User: A helix glutamate, flanked by greasy side chains and lysines, stands out on this target, an HTH cro/C1-type domain-containing protein from Katanobacteria. The binder is a nanobody, numbered sequentially.

Target: MSTSLIAKRIKTARKEAQLSQKELGKALSVSEKAVSSYESGRTIPPFHTLEKIAKKTSKPIRYFSEENIQEISLLSKLIIIEKQLAEIKKLLKTEA

Starting binder: QVKLQQSGGGLVQPGGSLRLSCAASESIFPNSLAGWYRQAPGNQRELVATIFGSGRTNYADSVKGRFTISRDNAKNTVYLQMNNLEPGDTAVYYCNLFDLDDYGGILFYWGQGTQVTVSS

Modelled complex:
Amino acid sequence: MSTSLIAKRIKTARKEAQLSQKELGKALSVSEKAVSSYESGRTIPPFHTLEKIAKKTSKPIRYFSEENIQEISLLSKLIIIEKQLAEIKKLLKTEA
Amino acid sequence: QVKLQQSGGGLVQPGGSLRLSCAASESIFPNSLAGWYRQAPGNQRELVATIFGSGRTNYADSVKGRFTISRDNAKNTVYLQMNNLEPGDTAVYYCNLFDLDDYGGILFYWGQGTQVTVSS
Repeated sequence: MSTSLIAKRIKTARKEAQLSQKELGKALSVSEKAVSSYESGRTIPPFHTLEKIAKKTSKPIRYFSEENIQEISLLSKLIIIEKQLAEIKKLLKTEA
Repeated sequence: QVKLQQSGGGLVQPGGSLRLSCAASESIFPNSLAGWYRQAPGNQRELVATIFGSGRTNYADSVKGRFTISRDNAKNTVYLQMNNLEPGDTAVYYCNLFDLDDYGGILFYWGQGTQVTVSS
């Protein structure tokens, strides 16, 4: 799993704020494992979680958004919509 | 945790066909967004095709009508049927899988890459 730039900046911001992964997870209401996944680049946190990270680490949100964070947020919304559509199709007995 | 194993590439003449496969080690495919990307030497990785759990598909303009993405959820496998291949299709092809974790974060998994070479 390669590290993304967002992941590196989350780790740097956490360390500069002198927080453990456990402490940051508690502040974000996510597990320590989830924080580790953000920092390794395996998971991109949703935008609202990035906002919480920015606030807790005293960084502007733009510190984390070198790429288009809005595109990432839209992708997660698209995945949710497609999952809801699949559930509706299943309930209508159109698919097994 | 999830591993994507690719197969099916190789060397083919222009006008030929290949079918790429991408098998997941766990059953997370039914509701995820799956896709194929390619990267030719000196270029950025570009999107080729995507398929949702619903069956909705999208294609890059350069491959429309020639490539077909499909999925077999029972086998946790995504396929890319590539027809009427051109030298410009030469690239390493990567499958990927996007899903959401319990906190709304985006998980992505990438396959190891499969070389496709189209030359006369």

Expert: That is target Glu82, which binder CDR2 meets, while CDR3 spans the neighbouring helical surface and loops. Every structure and binding verdict here comes from computation, not experiment. Each candidate is compared with the parent sequence, the best so far, and its substitutions are carried forward only if it does better.

User: Say we engineer Asp99→Glu and Tyr103→Phe into CDR3. Gain, loss, or no real change in binding?

Expert: A predicted loss, with no reliable pose. In the parent, Asp99 forms a salt bridge with target Lys83, and Tyr103 packs on target Val30 and Ala34 and hydrogen-bonds to the Ser31 backbone. Lengthening the acid or removing the hydroxyl could be responsible.

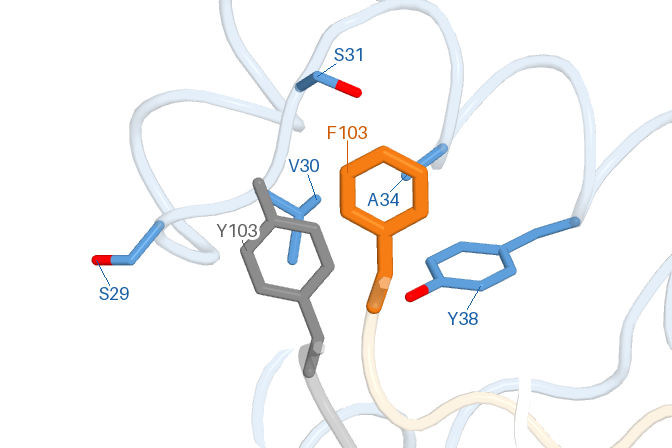
Tyr103→Phe near target Val30, Ser31 and Ala34, with the old side chain gray, the new one orange and target residues blue. Here and below, any dashes link polar atoms that lie close in one sampled model; a bond that most other predictions lack is treated as absent in the text.

User: Do Phe52→Ile, Gly104→Met and Leu107→Ile make this a weaker binder?

Expert: Yes, predicted weaker, and the placement becomes uncertain. CDR2's Phe52 lies against target Leu78 and Glu82; in CDR3, Gly104 grazes target Pro46 and Ser76, and Leu107 rests on Thr43. Losing the ring or crowding the glycine's space might hurt.

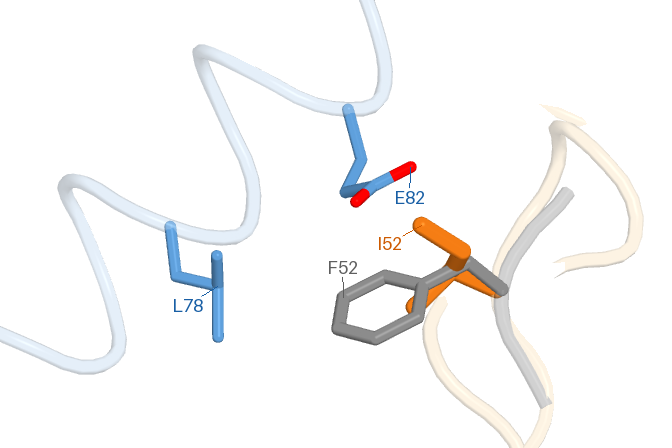
Phe52→Ile overlaid on the parent's pose, beside target Leu78 and Glu82.

User: Rate Gly105→Gln with Ile106→Thr as positive, negative, or null for affinity.

Expert: Negative, the model suggests, with no convincing complex. CDR3's Gly105 skims the target's Thr43–Pro46 loop. Ile106 pairs backbones with target Ile44 and packs on Ile72, Leu75 and Ser76, a mostly oily patch that threonine probably covers poorly.

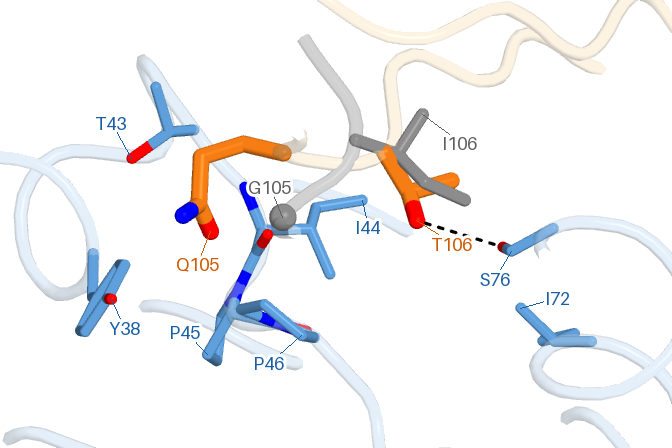
Ile106→Thr and Gly105→Gln near target Ile44, Pro45, Ile72 and Ser76.

User: Is binding impaired by Leu33→Ile with Leu107→Thr?

Expert: Not at all; predicted binding is greatly enhanced, making this the parent sequence. CDR1's Leu33 only brushes target Leu75 and Ile79, whereas isoleucine packs on Ile79. Thr107 replaces packing on target Thr43 with a hydrogen bond, suiting that polar neighbour. Binder Ser54 also gains a backbone hydrogen bond to target Glu82 and packing on Leu85. Neither substitution can take sole credit.

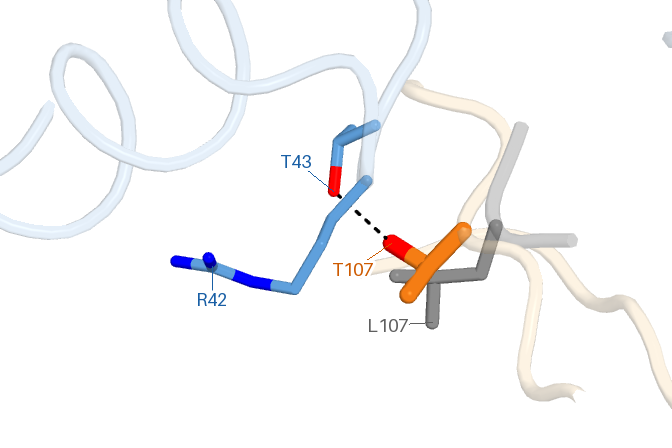
Leu107→Thr beside target Arg42 and Thr43.

User: Suppose we introduce Ser54→Tyr and Ile106→Tyr. Gain, loss, or no change?

Expert: A large predicted loss, leaving no trustworthy pose. Little Ser54 hydrogen-bonds to target Glu82 and Lys89, while Ile106 now nestles against target Leu75, Ser76 and Ile79. Either spot may be too snug for a ring.

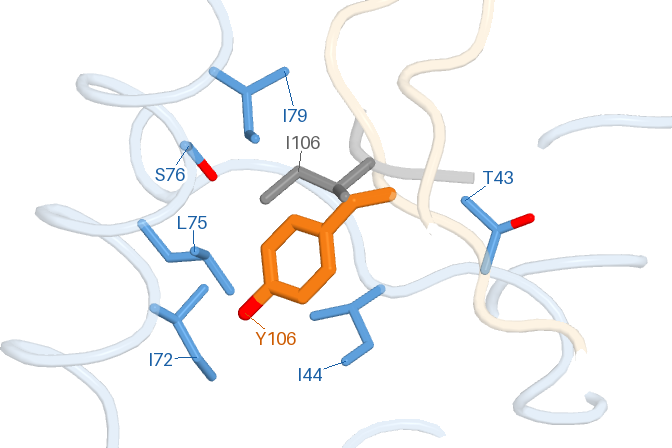
Ile106→Tyr among target Ile44, Leu75, Ser76 and Ile79.

User: Do Asn31→Ile, Tyr103→Asp and Gly105→Ser weaken the binder?

Expert: Yes, it is predicted to be far weaker and cannot be placed reliably. CDR1's Asn31 leans on target Lys83, and Gly105 borders the target loop. Aspartate probably replaces Tyr103's ring poorly against nonpolar target Val30 and Ala34, though the effects are inseparable.

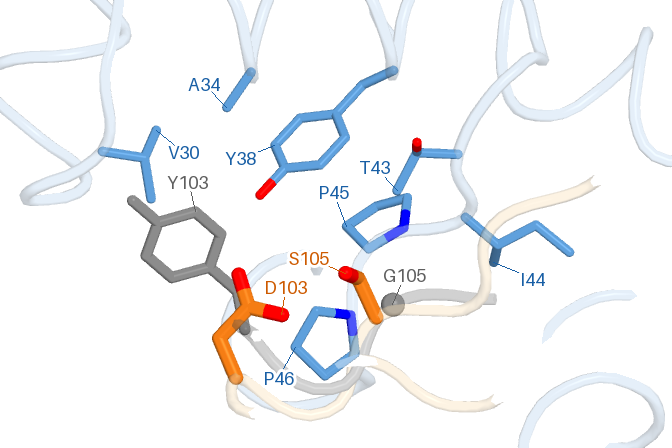
Tyr103→Asp and Gly105→Ser near target Val30, Ala34 and the Thr43–Pro46 loop.

User: How would you rate Ile33→Leu, Phe98→Trp and Gly105→Arg for affinity?

Expert: Strongly negative in the prediction, without a settled pose. Ile33 and CDR3's Phe98 both pack on target Ile79, with Phe98 also covering Leu75. Leucine at 33 is compatible with the starting pose, so the bulky tryptophan and arginine are likelier suspects.

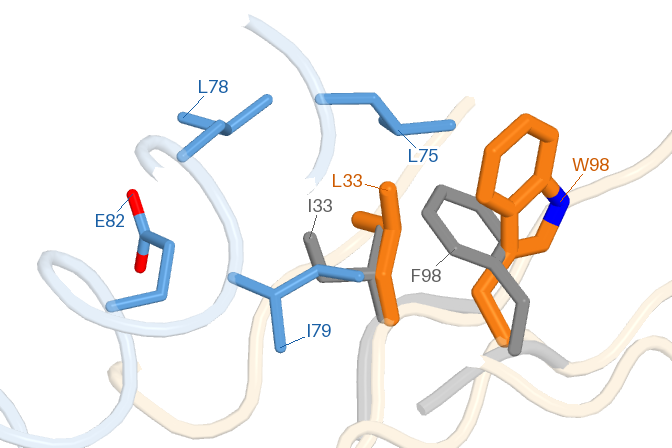
Phe98→Trp and Ile33→Leu superimposed on the parent's pose, near target Leu75 and Ile79.

User: Is binding impaired by Phe52→Tyr with Gly53→Ser in CDR2?

Expert: No, modelled binding improves, and both enter the parent sequence. Tyr52 keeps the packing on target Glu82, though not on Leu78. Ser53 packs on Glu82, where glycine only grazes it and Ala86. A closer, more polar surround may suit this acid.

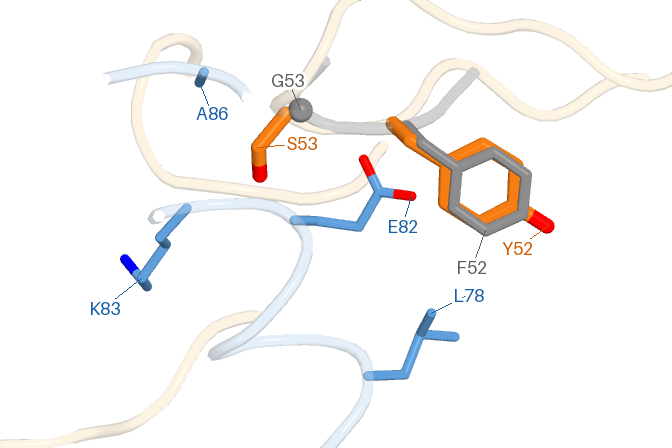
Phe52→Tyr and Gly53→Ser around target Leu78, Glu82 and Ala86.

User: Say we make Asn31→Met and Thr107→Tyr. Gain, loss, or neither?

Expert: A heavy computed loss, with no dependable pose. In the parent, Asn31 makes a backbone hydrogen bond to target Lys83, and Thr107 bonds to target Thr43. Larger side chains could disturb either arrangement.

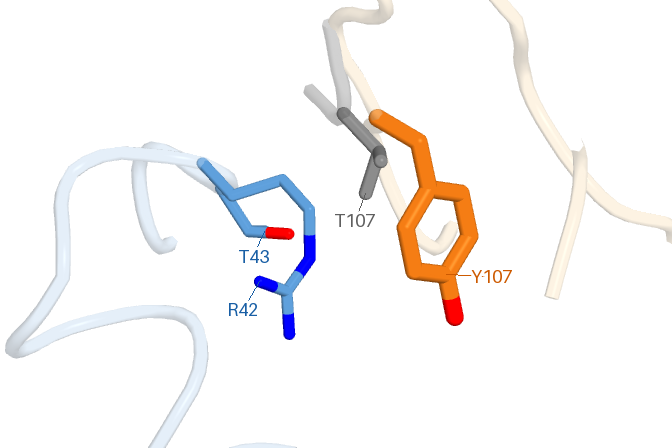
Thr107→Tyr laid onto the parent's pose, beside target Arg42 and Thr43.

User: Do Arg56→Lys and Ile106→Trp make a weaker binder?

Expert: Yes, much weaker by prediction, and the binding mode is unresolved. CDR2's Arg56 packs on target Glu82 and forms a salt bridge with it. Lysine keeps the charge but lacks arginine's broad bonding tip, while tryptophan may overfill Ile106's niche.

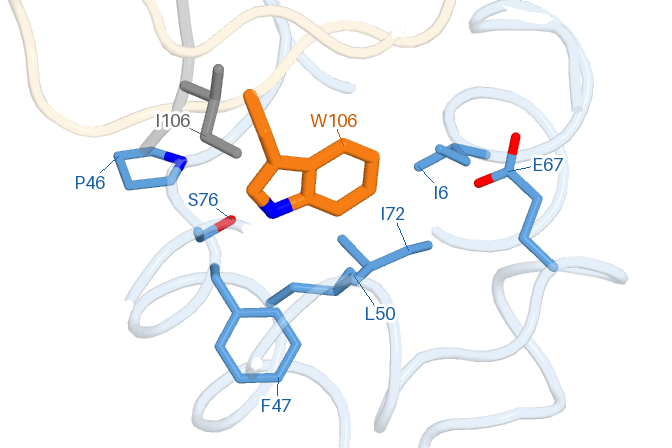
Ile106→Trp with target Pro46, Phe47, Ile72 and Ser76.

User: Rate Asp99→Trp with Gly105→Ile: positive, negative, or null?

Expert: Very negative, by the model, which finds no credible arrangement. Tryptophan cannot reproduce Asp99's salt bridge to target Lys83, and isoleucine adds branching where Gly105 passes target Pro45. Every Gly105 replacement so far loses, though always alongside other substitutions.

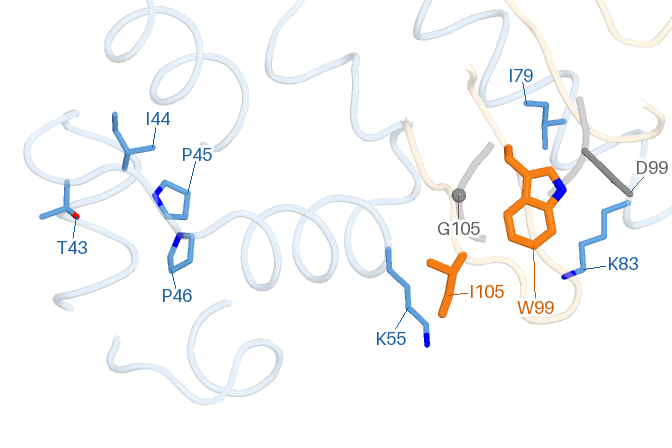
Gly105→Ile and Asp99→Trp near the target's Thr43–Pro46 loop and Lys83.

User: Is binding impaired by Phe98→Met with Asp101→Glu in CDR3?

Expert: Yes, severely, as predicted. Met98 holds target Leu75 but loses Ile79, while either acid at 101 merely brushes target Thr43. Binder Asp99 loses its salt bridge, and Ser53 and Ser54 give up contacts with target Glu82. Ser53 gains hydrogen bonds to the target backbone and Asn31 packs on target Lys83, apparently without compensating. Phe98's ring may brace the wider interface.

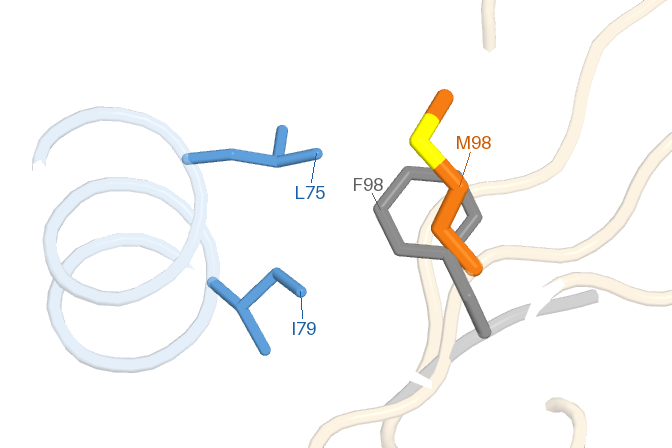
Phe98→Met against target Leu75 and Ile79.

User: Imagine Ser53→His with Tyr103→Phe. Gain, loss, or no real change?

Expert: A computed loss. His53 extends its packing from target Glu82 to Lys83, but neighbouring Ser54 loses its backbone bond to Glu82. Phe103 still covers target Val30 and Ala34, yet only packs on Ser31. Added packing seemingly fails to replace the hydrogen bonds.

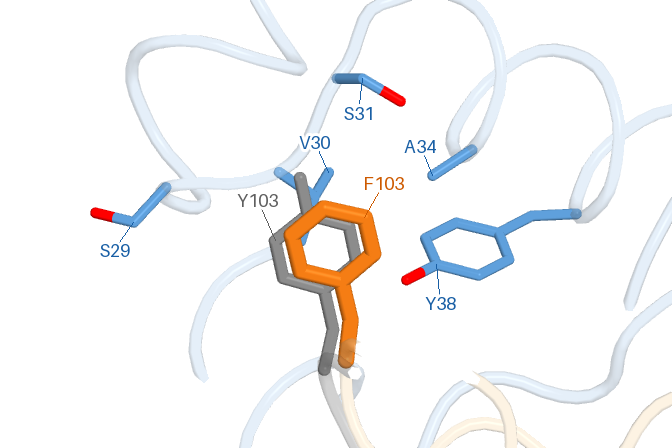
Tyr103→Phe facing target Val30, Ser31 and Ala34.

User: Do Leu100→Tyr and Ile106→Thr weaken binding?

Expert: Yes, sharply in the prediction, and no pose is secure. CDR3's Leu100 packs on target Ser76, Ile79 and Ile80, adjoining Ile106's patch. Both substitutions bring hydroxyls and different shapes to a surface that probably prefers aliphatic partners.

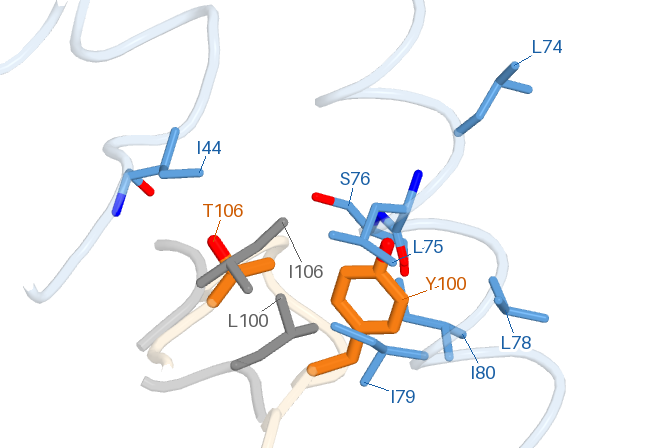
Ile106→Thr and Leu100→Tyr overlaid on the parent's pose, near target Leu75, Ile79 and Ile80.

User: Rate Tyr52→Lys with Ser53→His for affinity.

Expert: Strongly negative, computationally. Lys52 packs on target Glu82 without forming a salt bridge, so opposite charge is no guarantee. His53 leaves Glu82 and only grazes target Ala86, and binder Ile33 loses target Ile79. The ring at 52 may help seat these loops.

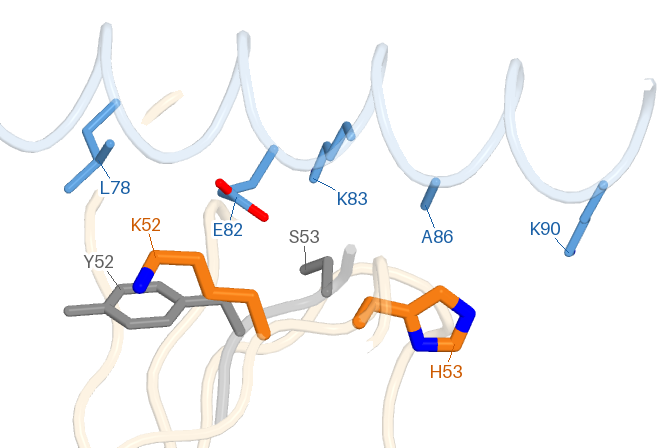
Ser53→His and Tyr52→Lys near target Glu82, Lys83 and Ala86.

User: Is binding impaired by Ser32→Lys and Ile33→Ala in CDR1, plus Asp102→Glu in CDR3?

Expert: No, it is predicted to strengthen, so this becomes the parent sequence. Positions 32 and 102 have no steady target contact before or after, and Ala33 gives up target Ile79. Binder Ser54 gains packing on target Ala86 but loses its backbone bond to Glu82, and Ser53 stops packing there. These contacts don't explain the improvement.

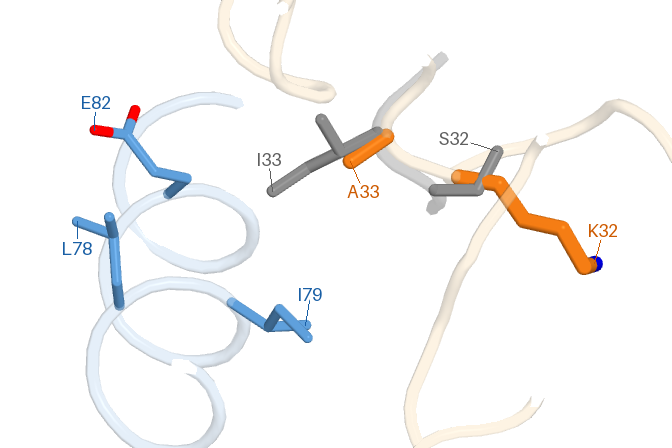
Ile33→Ala and Ser32→Lys with target Leu78, Ile79 and Glu82.

User: Say we combine Asp99→Gly, Leu100→Arg and Phe108→Leu. Gain, loss, or no change?

Expert: A steep predicted loss, with the placement in doubt. Glycine removes the acid facing target Lys83, and arginine brings charge to target Ile79 and Ile80. CDR3's Phe108, which pairs backbones with target Arg42 and packs on Ile44, loses its ring. Any of these could matter.

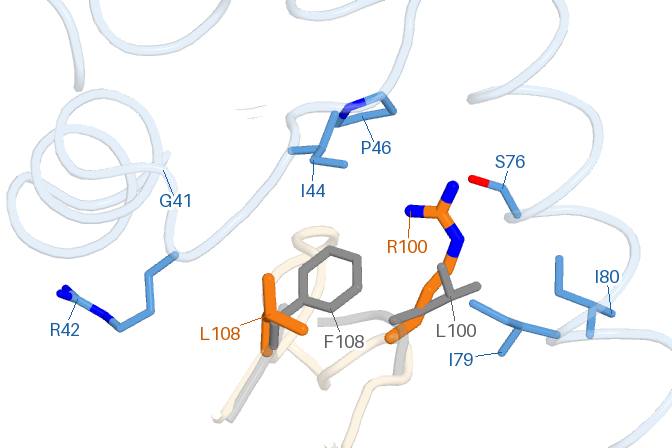
Leu100→Arg and Phe108→Leu superimposed on the parent's pose, near target Arg42, Ile44, Ile79 and Ile80.

User: Do Asp99→Met and Tyr103→Asp make this a weaker binder?

Expert: Yes, far weaker as modelled. Met99 has no steady contact to replace the salt bridge with target Lys83. Asp103 retains target Val30 but loses Ala34 and the Ser31 backbone bond, probably for lack of reach. Binder Ser54 also slips off target Ala86.

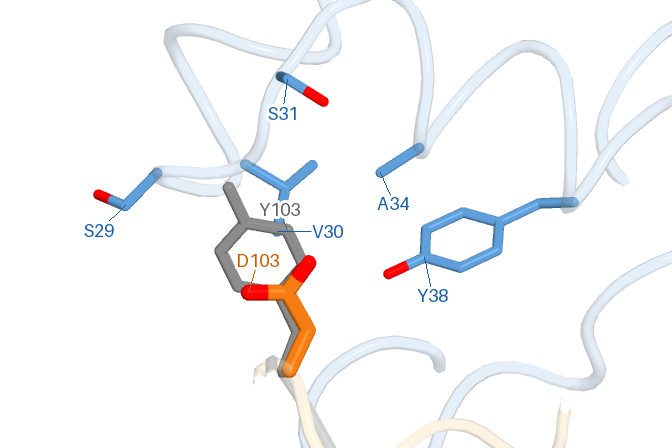
Tyr103→Asp beside target Val30, Ser31 and Ala34.

User: Which design comes out best, and what does this target want?

Expert: The best carries Ser32→Lys, Leu33→Ala, Phe52→Tyr, Gly53→Ser, Asp102→Glu and Leu107→Thr. It is predicted to bind far better than the start, with a confidently modelled interface.

Final binder: QVKLQQSGGGLVQPGGSLRLSCAASESIFPNKAAGWYRQAPGNQRELVATIYSSGRTNYADSVKGRFTISRDNAKNTVYLQMNNLEPGDTAVYYCNLFDLDEYGGITFYWGQGTQVTVSS

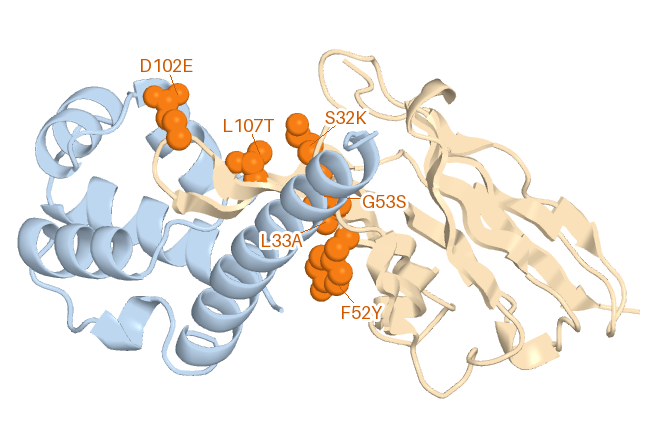
The whole final complex, with the target pale blue, the binder pale orange and side chains differing from the start as orange spheres.

Around target Glu82, the predictions favor an aromatic at binder position 52, which again reaches Leu78 in this design, a small hydrogen-bonding Ser54, and Arg56 for the salt bridge. Target Lys83 pairs with the short acid Asp99. The greasy surface of target Leu75, Ile79 and Ile80 suits binder Phe98, Leu100 and Ile106, while position 33 need not touch it.

At the target's loops, they favor Tyr103, with its ring on Val30 and Ala34 and a hydrogen bond to Ser31; a small polar Thr107 facing Thr43; and backbone pairing from Ile106 and Phe108 to target Ile44 and Arg42.

They disfavor side chains at binder Gly105, rings or threonine at 106, histidine at 53, and replacing Asp99 or Tyr103. Because substitutions always come in groups, each preference remains an inference.